Substitutions in a nanobody directed at proteasome assembly chaperone 1

The surface covered by this nanobody is a largely nonpolar patch of helix and loop residues on proteasome assembly chaperone 1 (psmG1) from Dictyostelium discoideum. Every structure and outcome described here is computed, not measured.

The target sequence is MFGFEIQPVRSRNWEIEEEEDQEVVSVEIPKPSISFVNDNYKLEFNNNNDTPFNIIVSTNGSPSIFVKGCFESNQFDEIADISYSDIKPLKTTNTNTVLNNKCTVYRHKIEKSMIFITVQYDLPSERCFGFTELVLNTFKNVSQVLVLDKILNTHYLSQNYTHPIPPFTRAIFNSLFKNDYSLTPLESSNIIENLSASFLTICQVKYIPACSILNLYESHLNIESVQSFTPIVKSIYPQLFNNSSLKQEDITSQFKLMINALNKRNDKGMYM

The starting nanobody sequence is QVQLQESGGGLVQPGGSLRLSCAASGISFSRFWMSWVRQAPGEGREWVSTINSSSGSTYYADSVKGRFTIARDNVKNTLYLLMDSLKSDDTAVYYCARYTKTGWPLDYWGQGTQVTVSS

Residues are numbered sequentially along each chain, not by an antibody scheme. At the start, four aromatic binder residues meet the target. W33 in CDR1, the first binding loop, lies against target F129, and framework W47 against target V205. In CDR3, Y99 rests on target T201 and W104 on target I192.

The first trial tests W33M, and this variant is predicted to bind far less tightly than the starting design. The tryptophan covers target F129, whereas with methionine the binder has no reliable placement. A flexible chain is probably a poor replacement for a broad, rigid ring against an aromatic partner.

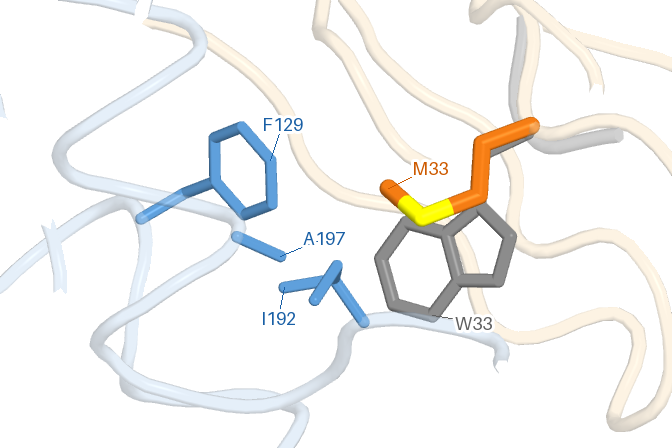
W33M with target F129, I192 and A197, the old binder overlaid on the new pose, showing the old side chain in gray, the new in orange and target residues in blue. The close-ups each come from a single predicted structure, whose polar contacts are dashed; only those that persist from model to model count as bonds in the text.

In the second trial, R31N/T102L is predicted to strongly disfavor complex formation relative to the start. Neither binder R31 in CDR1 nor T102 in CDR3 has a steady partner beforehand, and the variant cannot be positioned with confidence. The contacts do not explain the loss or assign it to either substitution.

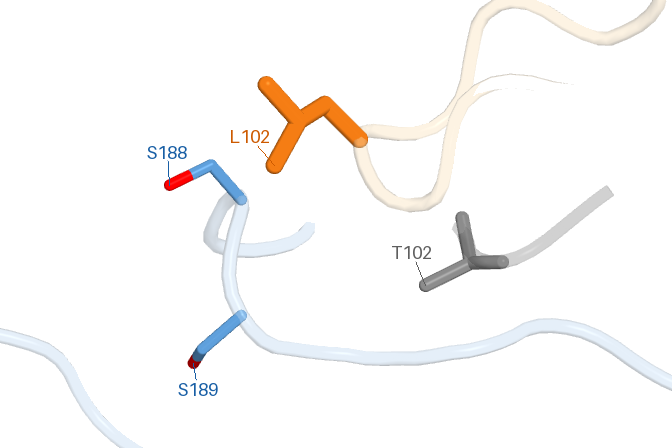
T102L with target S188 and S189, the old binder overlaid on the new pose.

The third trial assesses S54V/L106Y, whose computed binding is far weaker than that of the start. Binder S54 in CDR2 and L106 in CDR3 make no consistent target contact, and no dependable complex emerges once they are replaced. Both side chains grow, but the cause of the loss remains open.

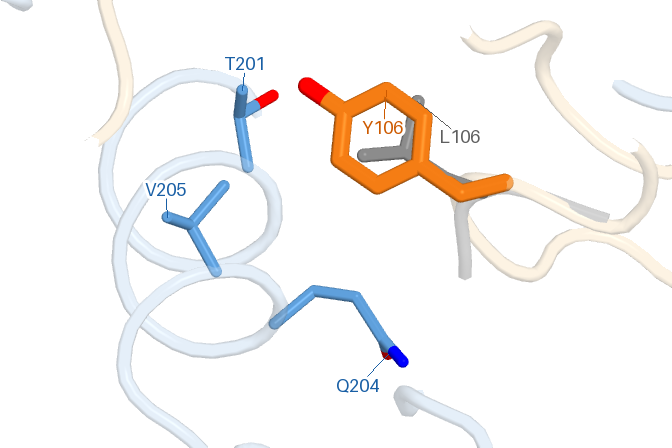
L106Y with target T201, Q204 and V205, the old binder overlaid on the new pose.

Taken as a pair in the fourth trial, S28T/S54D appears to favor binding in the prediction, and both substitutions are kept. Neither serine has a steady partner, but binder T28 in CDR1 grazes target D21 and V25, and binder D54 forms a salt bridge with target K31. The nanobody also shifts, and its T102 gains a hydrogen bond to the backbone of target N194. The new charge pair is a plausible contributor, although its effect cannot be separated from the other changes.

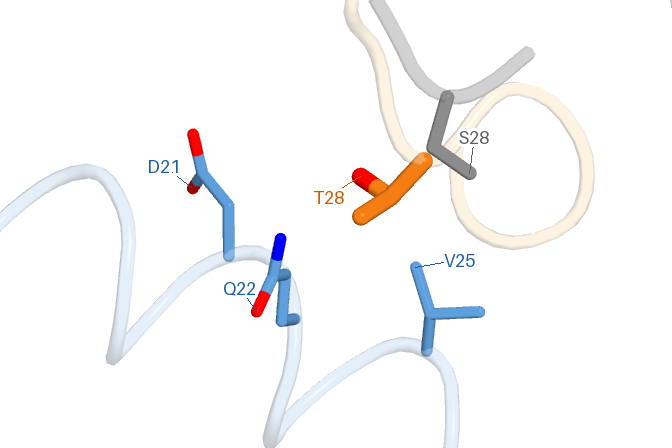
S28T with target D21, Q22 and V25.

The fifth trial makes T28S/W33M, a variant expected to bind far less tightly than the best design so far. It removes the threonine that brushes target D21 and V25 and the tryptophan that now lies against target F129, E133 and I202, leaving no trustworthy pose. Since W33M alone has a similar effect in the first trial, it is the likelier cause.

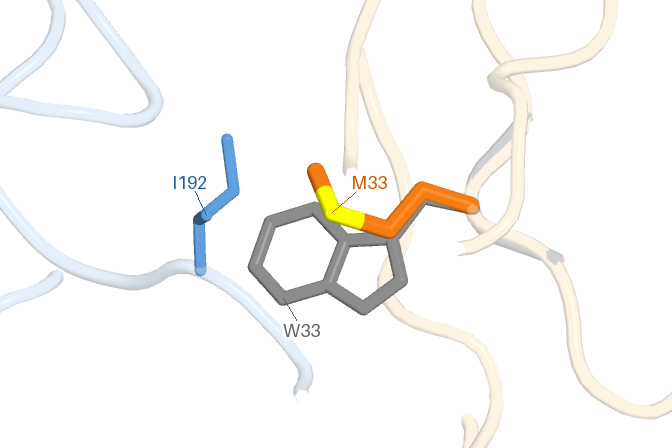
W33M with target I192, the old binder overlaid on the new pose.

Relative to the best design so far, T102H in the sixth trial is predicted to strongly disfavor complex formation. Binder T102 sits against target S125 and N194, hydrogen bonds to the N194 backbone, and pairs its own backbone with that of target S198. The histidine variant has no reliable placement, which suggests that a ring is too bulky where the two main chains run so close.

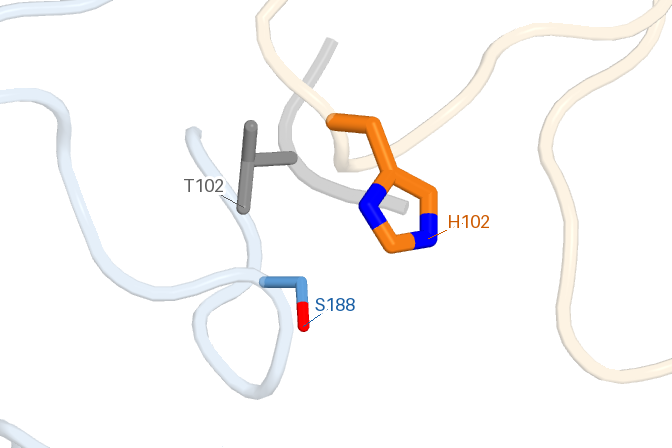
T102H with target S188, the old binder overlaid on the new pose.

The seventh trial examines T102S, whose modelled binding is stronger than that of the best design so far, and it is carried forward. Serine preserves the contacts and both hydrogen bonds of threonine and adds contact with target C128. The pose shifts, bringing binder K101 against target E126. Keeping the hydroxyl while shedding a methyl group may let the loop settle more closely.

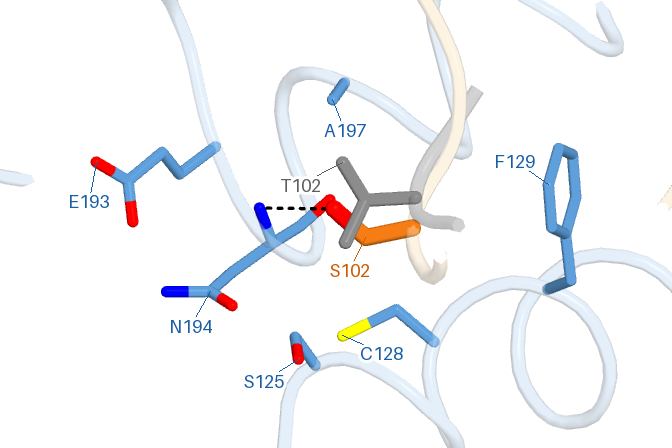
T102S with target S125, C128, F129, E193, N194 and A197.

Taken together, the substitutions of the eighth trial, F32D/Y59F, appear to disfavor binding in the computation. Binder Y59 in CDR2 rests on target V205 and K206, whereas F59 meets target F129 in a different binding arrangement. Binder position 32 in CDR1 has no steady contact in either form. The missing hydroxyl could be responsible, as could a charge that unsettles CDR1.

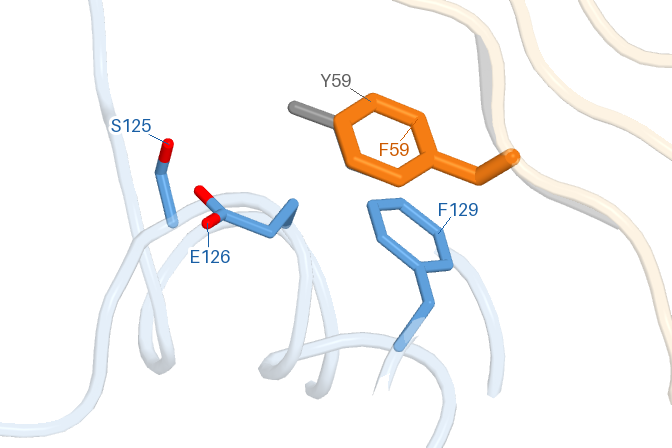
Y59F with target S125, E126 and F129, the old binder overlaid on the new pose.

The ninth trial tests R31F/W33S, and this variant is predicted to bind far less tightly than the best design so far. By now binder R31 hydrogen bonds to the backbone of target V24 and V27 and lies along I29, while binder W33 covers target F129, E133 and I202. The variant finds no dependable pose. A phenylalanine side chain cannot donate hydrogen bonds and serine offers little packing surface, so both may contribute.

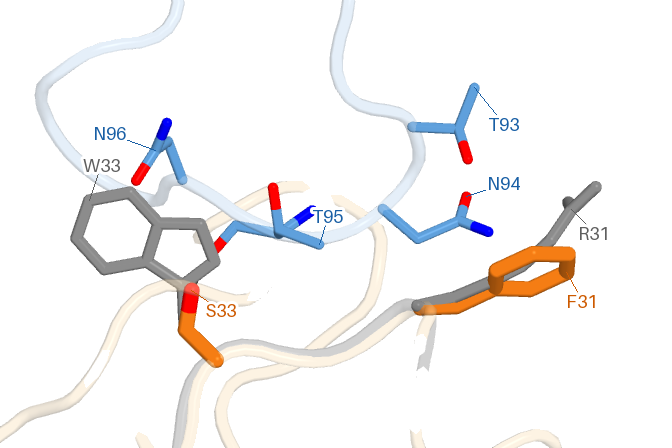
R31F/W33S with target T93, N94, T95 and N96, the old binder overlaid on the new pose.

In the tenth trial, I27F/F32Y is predicted to favor complex formation relative to the best design so far, and both substitutions are retained. Binder I27 only skims target Q22, and neither F27 nor either residue at position 32 touches the target steadily. Direct contacts therefore do not explain the gain, though an effect on the shape of CDR1 is possible.

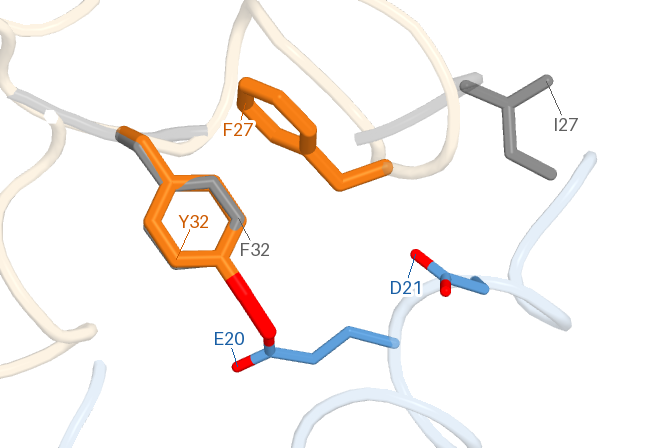
I27F/F32Y with target E20 and D21, the old binder overlaid on the new pose.

The eleventh trial assesses S102N, whose computed binding is far weaker than that of the best design so far. Asparagine keeps the backbone pairing with target S198 and lies against E193 and N194, but loses the contacts with S125 and C128 and the hydrogen bond to the N194 backbone. The shifted binder gains some contacts elsewhere, while its R31, N52 and Y99 lose interactions with target V27, E133 and F129, respectively. As with histidine, polarity seems insufficient when the side chain is too large.

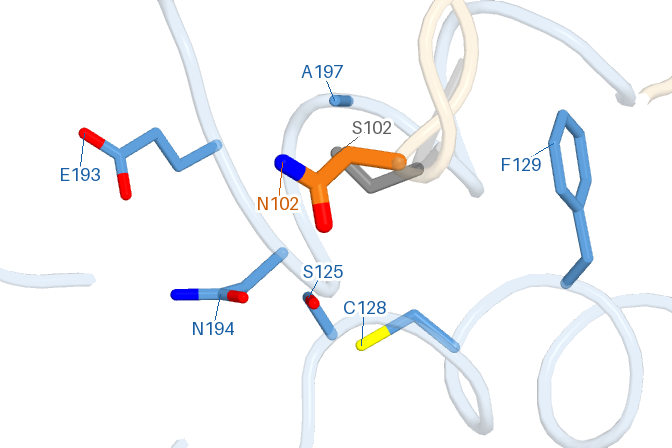
S102N with target S125, C128, F129, E193, N194 and A197.

Considered jointly in the twelfth trial, K101W/W104K appears to strongly disfavor binding in the model. Binder K101 forms a salt bridge with target E20 and touches S125 and E126, while binder W104 lies among target F4, I6, I172 and I192. In the rearranged complex, W101 meets target I172, I191, I192 and A197, and K104 meets target S175. The nonpolar patch seems to attract the relocated tryptophan at the expense of the original fit, although neither substitution is tested alone.

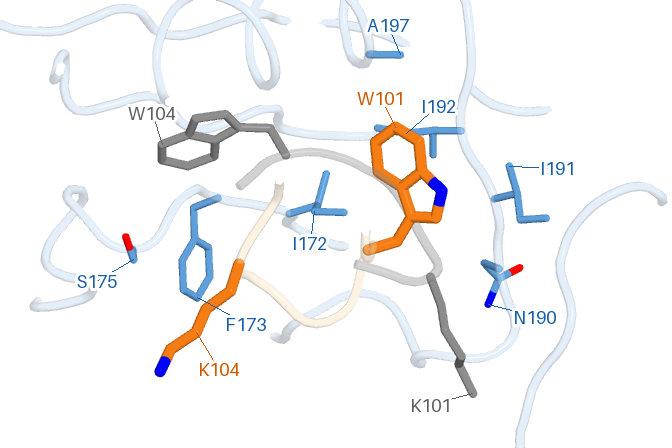
K101W/W104K with target I172, S175, I191, I192 and A197, the old binder overlaid on the new pose.

The thirteenth trial makes F27I/Y99W, a variant expected to bind far less tightly than the best design so far. Binder F27 has no steady partner, Y99 lies against target F129 and T201, and the variant cannot be placed reliably. The larger ring may crowd this site, but reversing part of the tenth trial could also matter.

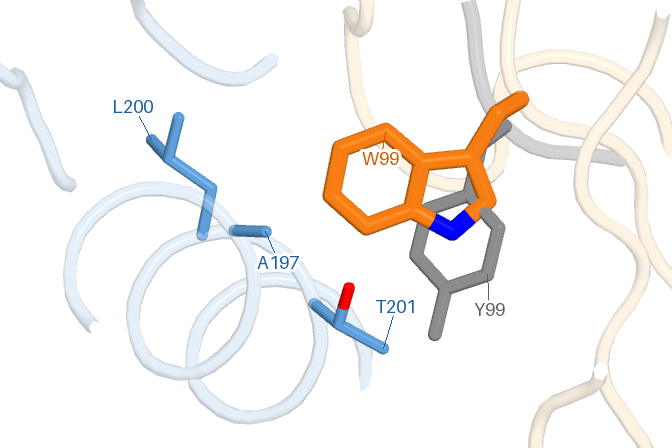
Y99W with target A197, L200 and T201, the old binder overlaid on the new pose.

Relative to the best design so far, W104F in the fourteenth trial is predicted to leave complex formation about unchanged, and it is not adopted. Phenylalanine keeps the contact with target F4 and the backbone hydrogen bond to T201, and leans on T201 instead of I6, I172 and I192. As the pose shifts, binder R31 gains hydrogen bonds to the backbone of target E23 and S26, binder F27 reaches target E20, and binder W47 leaves target Y207. These gains and losses may roughly cancel.

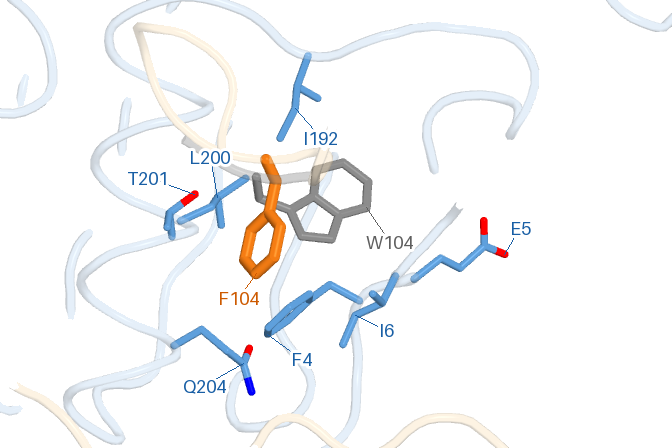
W104F with target F4, I6, I192 and T201.

The best design overall comes from the tenth trial, carries I27F/S28T/F32Y/S54D/T102S, and is predicted to bind far better than the start, with a confidently modelled interface.

Its sequence is QVQLQESGGGLVQPGGSLRLSCAASGFTFSRYWMSWVRQAPGEGREWVSTINSDSGSTYYADSVKGRFTIARDNVKNTLYLLMDSLKSDDTAVYYCARYTKSGWPLDYWGQGTQVTVSS

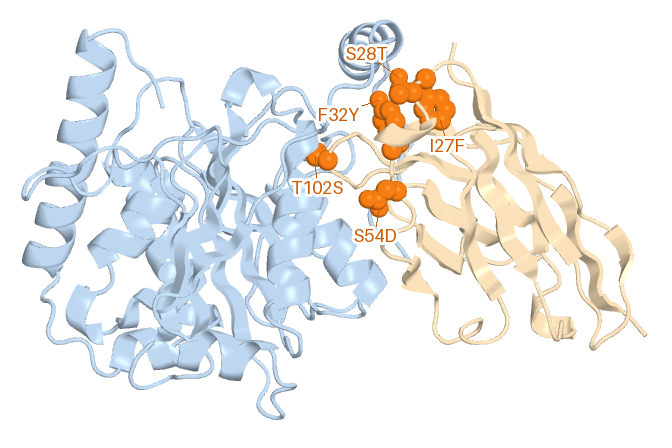
The final complex, with the target in pale blue, the binder in pale orange and side chains that differ from the start as orange spheres.

Against this target, the predictions favor aromatic side chains over the nonpolar surface: binder W33 and Y99 on target F129, binder W47 and Y59 on target V205, and tryptophan or phenylalanine at binder position 104 beside target F4. Position 102 does best with a small hydroxyl side chain, serine ahead of threonine, next to the backbone of target N194 and S198. Polar contacts complete the interface, with binder R31 bonding to the backbone of target V27, binder N52 and S57 to target E133, and binder K101 pairing with target E20. The binder pairs T28/D54 and F27/Y32 are also favored, although none of the four is among the steady contacts of the final complex.

The predictions argue most directly against methionine at binder position 33 and histidine or asparagine at 102. With less certainty, because the substitutions come in pairs, they also discourage exchanging the residues at 101 and 104, enlarging Y99, and combining aspartate at 32 with phenylalanine at 59.